The starting design was a 118-residue nanobody that sat side-on against its target, the cobalamin biosynthesis protein CbiX from an unclassified Acidiferrobacter, touching it with framework residues as well as CDR loops. All structures and binding effects described here came from computational prediction, not from measurement.

Target sequence: MSPDARRARRVPRGIVTGGEGHLLVAHGSSDTRWRAPFEELARRLACRHPACPVVLSYLERAAPDVPRALSDLYHRGCRQIRVSPLFLSHGRHLQHDLPDLLADARRRHPDLIIVCAPALGERQDFLAALLAVLA

Starting nanobody: QVQLVESGGGLVQPGGSLRLSCAASGFTISKAQMNWYRQVPGQGLEWVTSILPDGETKYADSVKGRFTVSRDNPKSTVSLQMNSLKPEDTGVYYCMAELPYYYTPPHWGQGTQVTVSS

This is the structural model for those sequences.
């Protein structure tokens, strides 16, 4: 499906009252060295898009967890949040844990629109970039 | 293919009532969070009400006690009963579905116009 075909879908005019935010989701670890690359990515994304708050969150063993990070973005005024799972592959977290957490967040904040992106390893543009690095 | 089609909009006097309907196809409606949003021209979308998969309903403060959302799973429809309508309820009303699948965008209907005016 080409990017231009996506523009043909019917979407209401205008944007949701409130801001847009970006939530990054990583596995998590108590080891600060494990987290450092993700923290650097979050900093660089925030620099590129200063009007769009970026929060890095973890599924386990590090703060903030996903519910806390979603609540933070919501209370900062975001009413649409893009969720980017920083995972190479689809697994139990993406099939069950993350969807459950997002459903709970929708229940707590019914005026919040959450759009979850596919895992990085499922994106063709990511795979092309990875091939270029590994080649 | 997910489709949402709203109907039931119209012109009504203040204090009147309307019932909106959203016909859903291409998914199991009882597994989704179903939402109503509205938009006044030149303004952003405003959340109105939701019905969750478990049947719990939520309402914006501005419509509590006047609006009732309901779901008919066999007929794959969501309805919005709007009573005691006010001019500030005027706008285009959109049905929106949030599916529980790992990777899906929100799905929007085309909208139906509600005008509350003398």

Residues are numbered sequentially along each chain, not by an antibody scheme. In the framework, Leu45 made backbone hydrogen bonds with the target's Ile15 and Thr17, while Tyr37 and Trp108 joined CDR3's Met96 around target Ile113. The binder's Trp47, Leu52, Lys58 and Glu98 met the end of a target helix and the following loop, from Arg106 to Asp111. The tip of CDR3 reached toward target Leu94 and Pro118.

## Variant 1: T104S

Binder Thr104, in CDR3, had no steady contact with the target. Were T104S adopted, the target was predicted to be held about equally tightly. Serine made no lasting contact either, so the lost methyl group probably mattered little. The starting design remained the current lead.

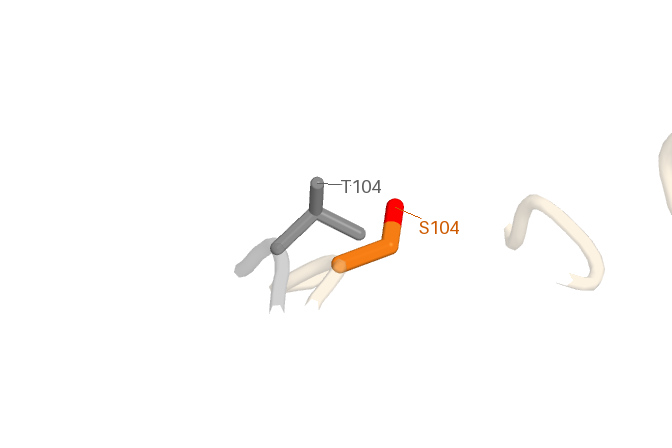
T104S, with no target residue near enough to draw; in close-ups the old side chain is gray, the new one orange and target residues blue. In every panel, a dashed line is a polar contact in that particular model; some don't hold up in repeat predictions, and the text doesn't count them.

## Variant 2: Q33F/E98S/Y102L

In CDR1, Gln33 grazed target Arg106, Arg107 and Pro110. In CDR3, Glu98 formed a salt bridge with target Arg106, while Tyr102 lay against target His90, Leu94 and Pro118 and hydrogen-bonded to the Ala119 backbone. The takeaway was that predicted binding deteriorated sharply. No reliable pose emerged. Serine may have been too short to replace glutamate, but the three effects could not be separated.

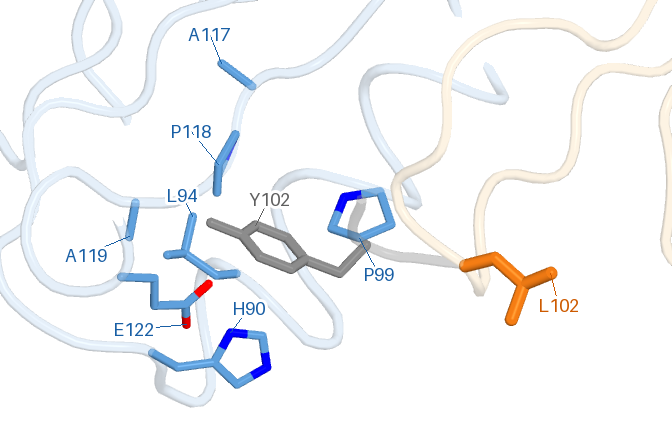
Y102L laid onto the earlier pose, with target residues including His90, Leu94 and Pro118.

## Variant 3: P105L

Binder Pro105 sat in CDR3 without a persistent target contact. Against the current lead, P105L lost on predicted affinity, and its placement was uncertain. Contacts did not explain this, though proline restricts the backbone and may have helped shape this version of the loop.

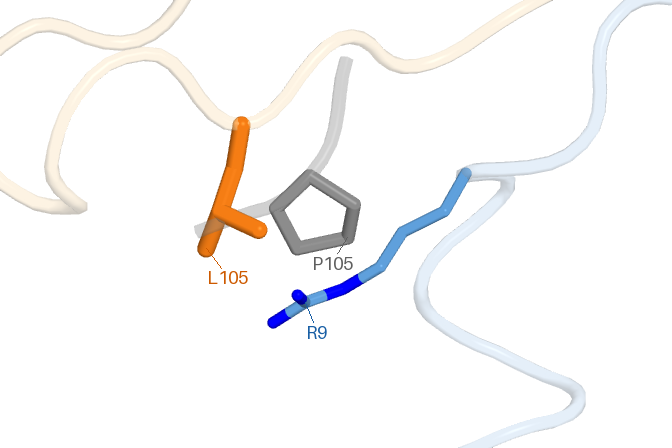
P105L with target Arg9.

## Variant 4: S50N

Ser50, in CDR2, only brushed target Pro110. With S50N introduced, computed affinity fell steeply, and the complex could not be modelled with confidence. The larger, polar amide may have fitted poorly beside the proline ring.

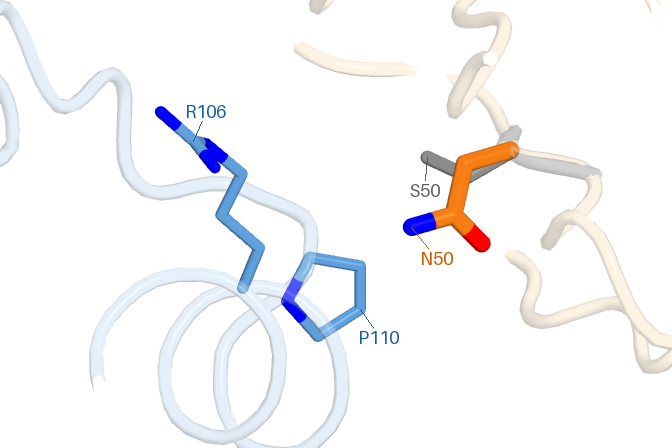
S50N laid onto the earlier pose, with target Arg106 and Pro110.

## Variant 5: K58T

Lys58, also in CDR2, rested on target Pro110 and hydrogen-bonded to the backbone of target Arg107. The prediction was that K58T would render the binder far less potent at binding. No dependable pose was found. Lysine offers a long hydrocarbon stem as well as a charged tip, and short, branched threonine probably lacked the reach.

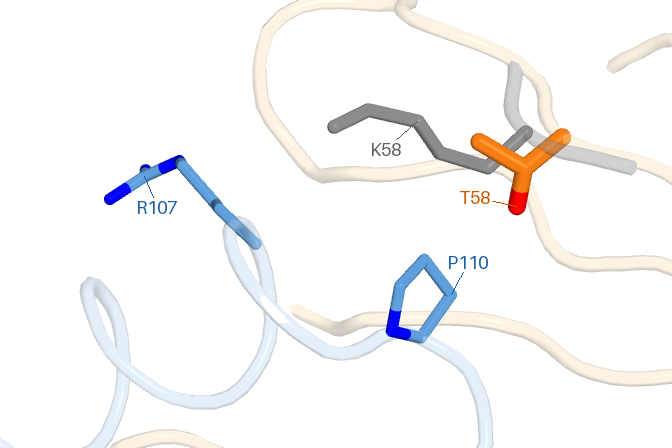
K58T with target Arg107 and Pro110.

## Variant 6: H107L

Binder His107, at the end of CDR3, made no steady target contact. If H107L were adopted, the target was expected to be held much more weakly. The pose became uncertain, and no lost contact accounted for the result.

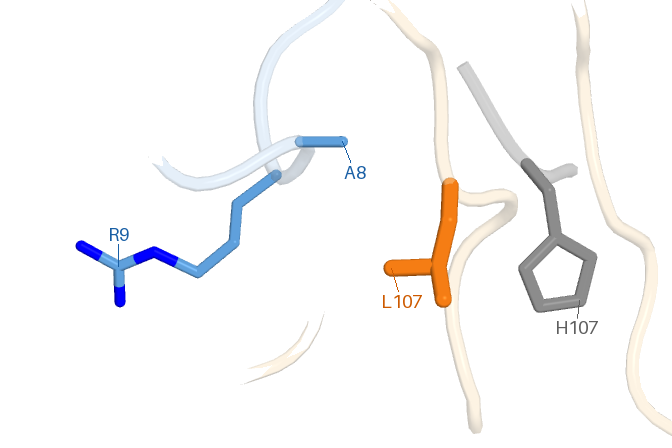
H107L with target Ala8 and Arg9.

## Variant 7: E98D

Binder Glu98 both leaned on target Arg106 and paired with its charge. The takeaway for E98D was that modelled binding deteriorated badly, with no trustworthy pose. Aspartate keeps the negative charge but is one methylene shorter, which suggested that charge could not make up for reach here.

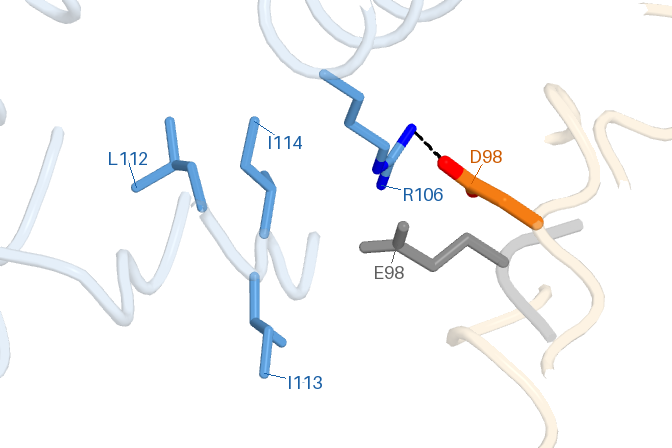
E98D with target Arg106, Leu112, Ile113 and Ile114.

## Variant 8: N35I

Asn35, in CDR1, made only glancing contact with target Pro110. Against the current lead, N35I lost on computed affinity and gave no well-defined complex. A branched hydrophobic side chain may have suited this spot less well than a small polar one. After eight variants, the starting design still led.

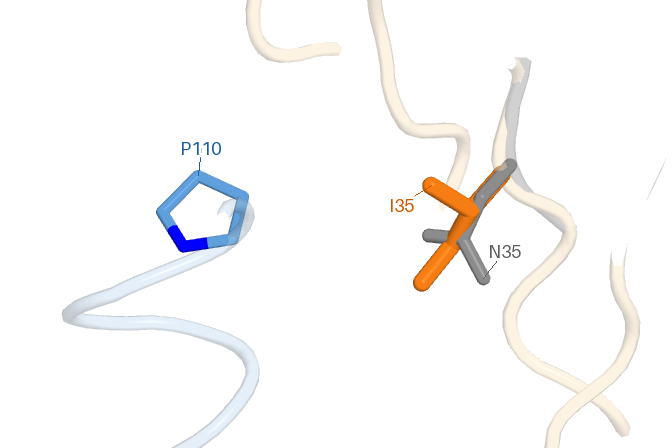
N35I laid onto the earlier pose, with target Pro110.

## Variant 9: Q33F/Y102P/T104S

Binder Gln33 skimmed target Arg106, Arg107 and Pro110, and Thr104 had no steady partner. Tyr102 contacted target His90, Leu94, Pro118 and the Ala119 backbone. With the three mutations introduced, predicted affinity rose, and this variant became the current lead.

Phe33 lay against target Ala103, Arg106 and Arg107, plausibly because a flat ring packs well along arginine side chains. Pro102 traded the tyrosine's contacts for one with target Pro99, and Ser104 remained free. Elsewhere, binder Asn35 gained a hydrogen bond to target Arg106, while binder Tyr94 left target Pro12. T104S alone had been neutral, pointing toward the other two mutations, but neither was tested by itself.

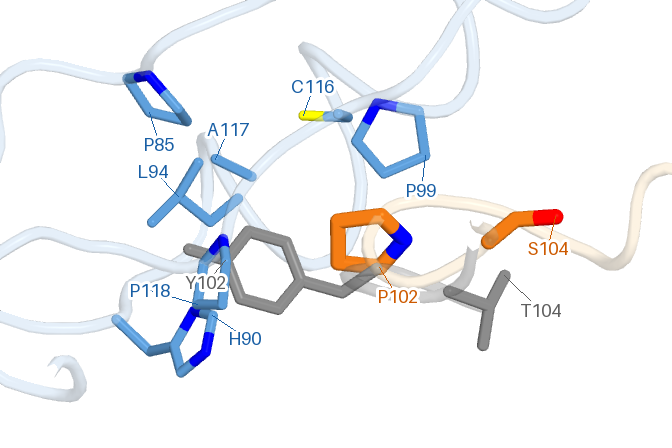
Y102P and T104S with target residues including Leu94, Pro99, Cys116 and Pro118.

## Variant 10: Y101W

In the new lead, CDR3's Tyr101 nestled against target Leu102, Ala103, Arg106 and Ile114. Y101W was predicted to leave the binder about equally potent at binding. Tryptophan touched target Pro99 and Leu102, while binder Pro102 lost its own contact with Pro99. The larger ring seemed to redistribute packing without adding to it, and the lead was unchanged.

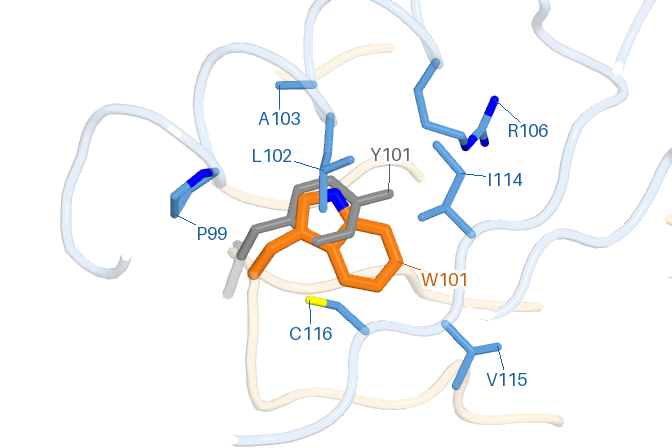
Y101W with target residues including Pro99, Leu102, Ala103 and Arg106.

## Variant 11: E98P

Binder Glu98 still held its salt bridge to target Arg106. Were E98P adopted, the target was predicted to be held far more weakly. No convincing pose remained. Proline has no polar arm to extend toward the arginine, and it may also have distorted the base of CDR3.

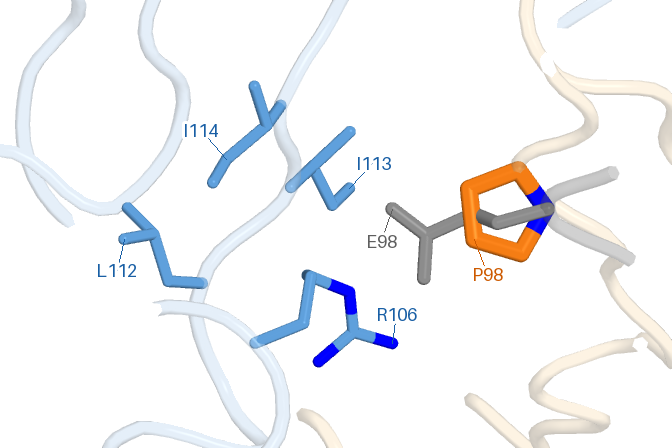
E98P laid onto the earlier pose, with target Arg106 and Leu112 to Ile114.

## Variant 12: N35Y/Y101A/P106V

Binder Asn35 hydrogen-bonded to target Arg106, Tyr101 covered target Leu102, Ala103, Arg106 and Ile114, and binder Pro106 rested on target Val115. Here the takeaway was a severe drop in predicted binding, without a reliable model of the complex. Crowding at 35, lost packing at 101 or a loosened loop at 106 could each have contributed.

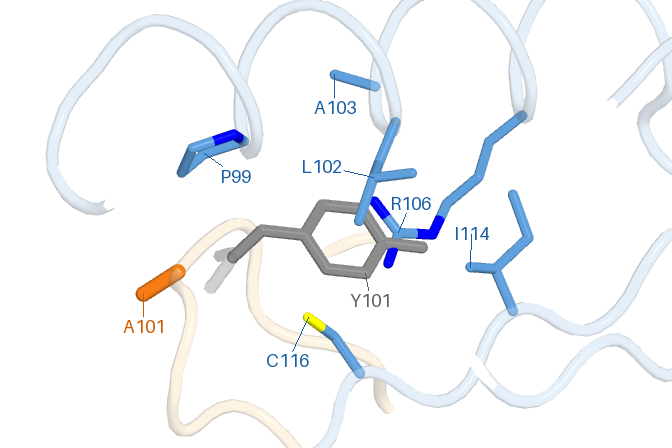
Y101A with target residues including Leu102, Ala103, Arg106 and Ile114.

## Variant 13: N35D/S50Y/Y101D

The binder's Asn35 bonded to target Arg106, Ser50 lightly touched target Pro110, and Tyr101 occupied its patch around target Leu102. Against the current lead, this variant lost heavily on expected affinity and could not be placed confidently. Two added negative charges near an arginine did not guarantee a fit. Burying them may have been costly, or tyrosine too bulky at 50, but no cause was isolated.

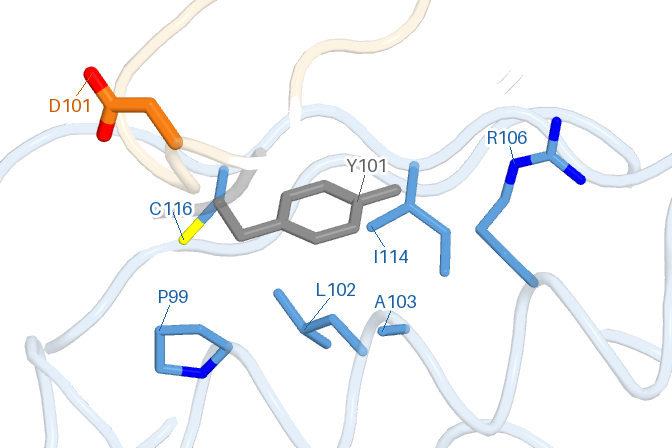
Y101D laid onto the earlier pose, with target residues including Leu102, Arg106 and Ile114.

## Variant 14: E98Q

Binder Glu98 lay along target Arg106 and formed a salt bridge with it. With E98Q introduced, computed affinity rose, making this the current lead.

The pose shifted. Gln98 still packed against and hydrogen-bonded to target Arg106, and it added hydrogen bonds to the backbone of target Leu112 and Ile114. The backbone of binder Leu99 also bonded to Arg106 as Asn35 let go, and binder Tyr103 settled on target Leu94. Glutamine matches glutamate's length, but its amide can donate hydrogen bonds as well as accept them. That probably let it engage the target's backbone, and a need for length would fit the poor results with aspartate and proline.

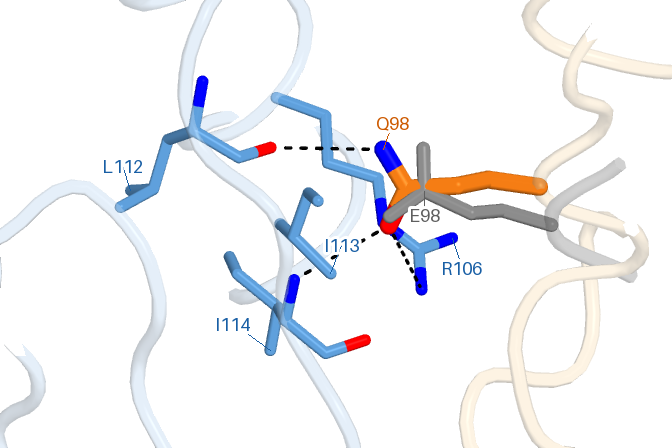
E98Q with target Arg106, Leu112, Ile113 and Ile114.

## Variant 15: N35P

Binder Asn35 now only grazed target Pro110. N35P was predicted to render the binder less potent at binding, and it was not kept. Proline made no steady contact, and the pose moved. Binder Leu45 gained packing with target Pro12, and Trp47 a bond to the target's Pro110 backbone. However, binder Leu99 lost its bond to target Arg106, and Tyr103 came off target Leu94. Proline lacks a backbone NH and may have disturbed the strand that supports these loops.

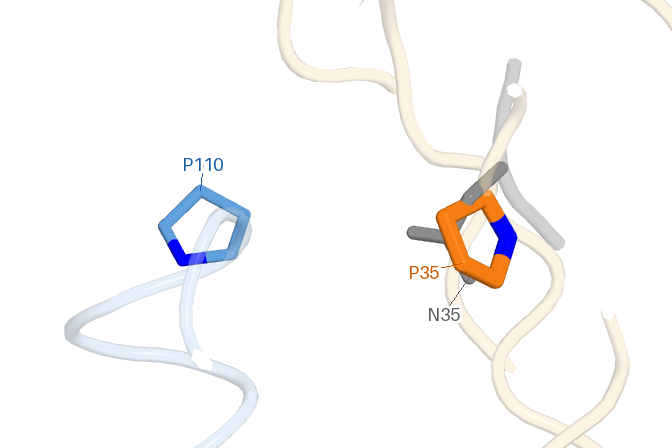
N35P with target Pro110.

## Variant 16: P100N/Y101G/P105L

In CDR3, Pro100 brushed target Arg106, Tyr101 now just skimmed target Gln95, and Pro105 had no steady partner. If all three mutations were adopted, the target was expected to be held about equally tightly, so the lead stayed.

Asn100 packed against target Pro99, Gly101 grazed it, and Leu105 reached target Arg7. Binder Trp47, Tyr103 and Ser104 gained hydrogen bonds to the target's Pro110 backbone, Glu122 and Arg106, respectively. The binder's Leu99 lost target Arg106, and its Tyr103 lost target Leu94, so gains and losses apparently cancelled. P105L had been harmful alone in the starting design, suggesting that its effect depended on context.

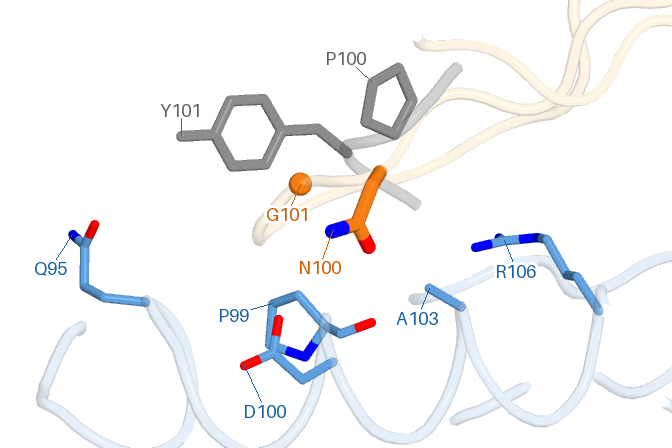
P100N and Y101G with target residues including Gln95, Pro99 and Arg106.

## Variant 17: Y101H

Binder Tyr101 had only its faint contact with target Gln95. The takeaway for Y101H was that predicted binding held roughly steady, and the lead was retained. Histidine merely grazed target Arg106. Binder Tyr94 regained target Pro12, and Trp108 swapped target Arg13 for Val11. Position 101 seemed to contribute little in this pose.

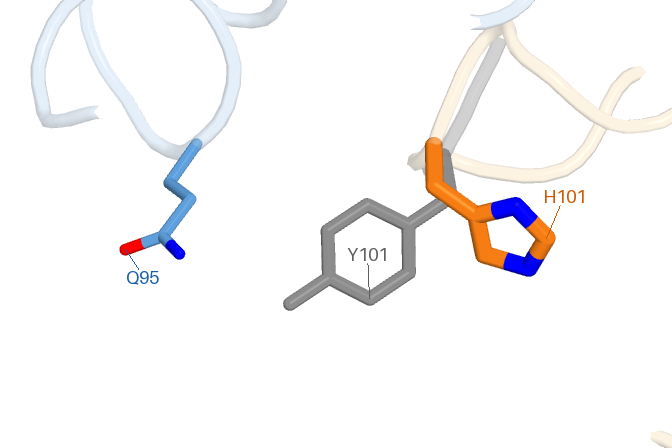
Y101H with target Gln95.

## The final design and the target's preferences

The best design overall was variant 14, carrying Q33F/E98Q/Y102P/T104S. It was predicted to bind far better than the start, with a confidently modelled interface.

Final nanobody: QVQLVESGGGLVQPGGSLRLSCAASGFTISKAFMNWYRQVPGQGLEWVTSILPDGETKYADSVKGRFTVSRDNPKSTVSLQMNSLKPEDTGVYYCMAQLPYPYSPPHWGQGTQVTVSS

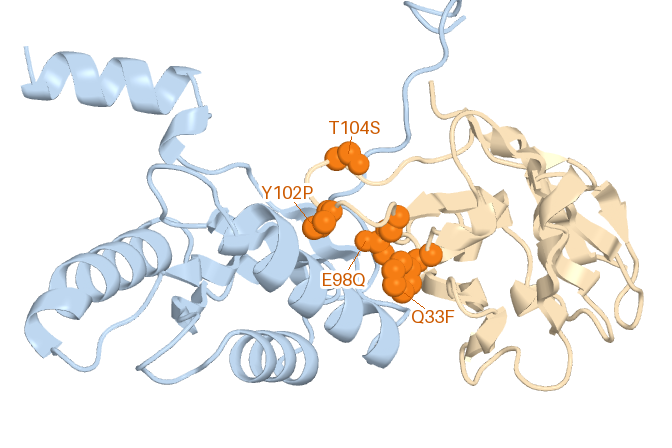
The final complex, with the target pale blue, the binder pale orange and side chains that differ from the start as orange spheres.

The predictions favored a binder built around target Arg106 and the nearby strand from Ile113 to Cys116. Binder position 98 did best with a long, neutral amide that reached both the arginine and the target's backbone. Phenylalanine at 33, lying on the helix's two arginines, and proline at 102 were favored as a pair. In the final model, binder Pro102 packed on target Pro99 and made a backbone hydrogen bond with target Cys116, while Tyr103 covered target Leu94.

Around target Ile113, the models kept the binder's aromatic and hydrophobic Tyr37, Met96, Pro106 and Trp108, with Leu45 anchoring the target's Ile15 to Thr17. These were never mutated singly, so their importance was inferred from contacts. Beside target Pro110, the predictions favored keeping Trp47, long Lys58, small Ser50 and polar Asn35.

Binder position 104 tolerated serine or threonine, and 101 accepted other aromatic rings. The predictions argued against shortening 98 or 58, enlarging 50, placing isoleucine or proline at 35, and introducing leucine alone at 105 or 107, even though neither original residue steadily touched the target.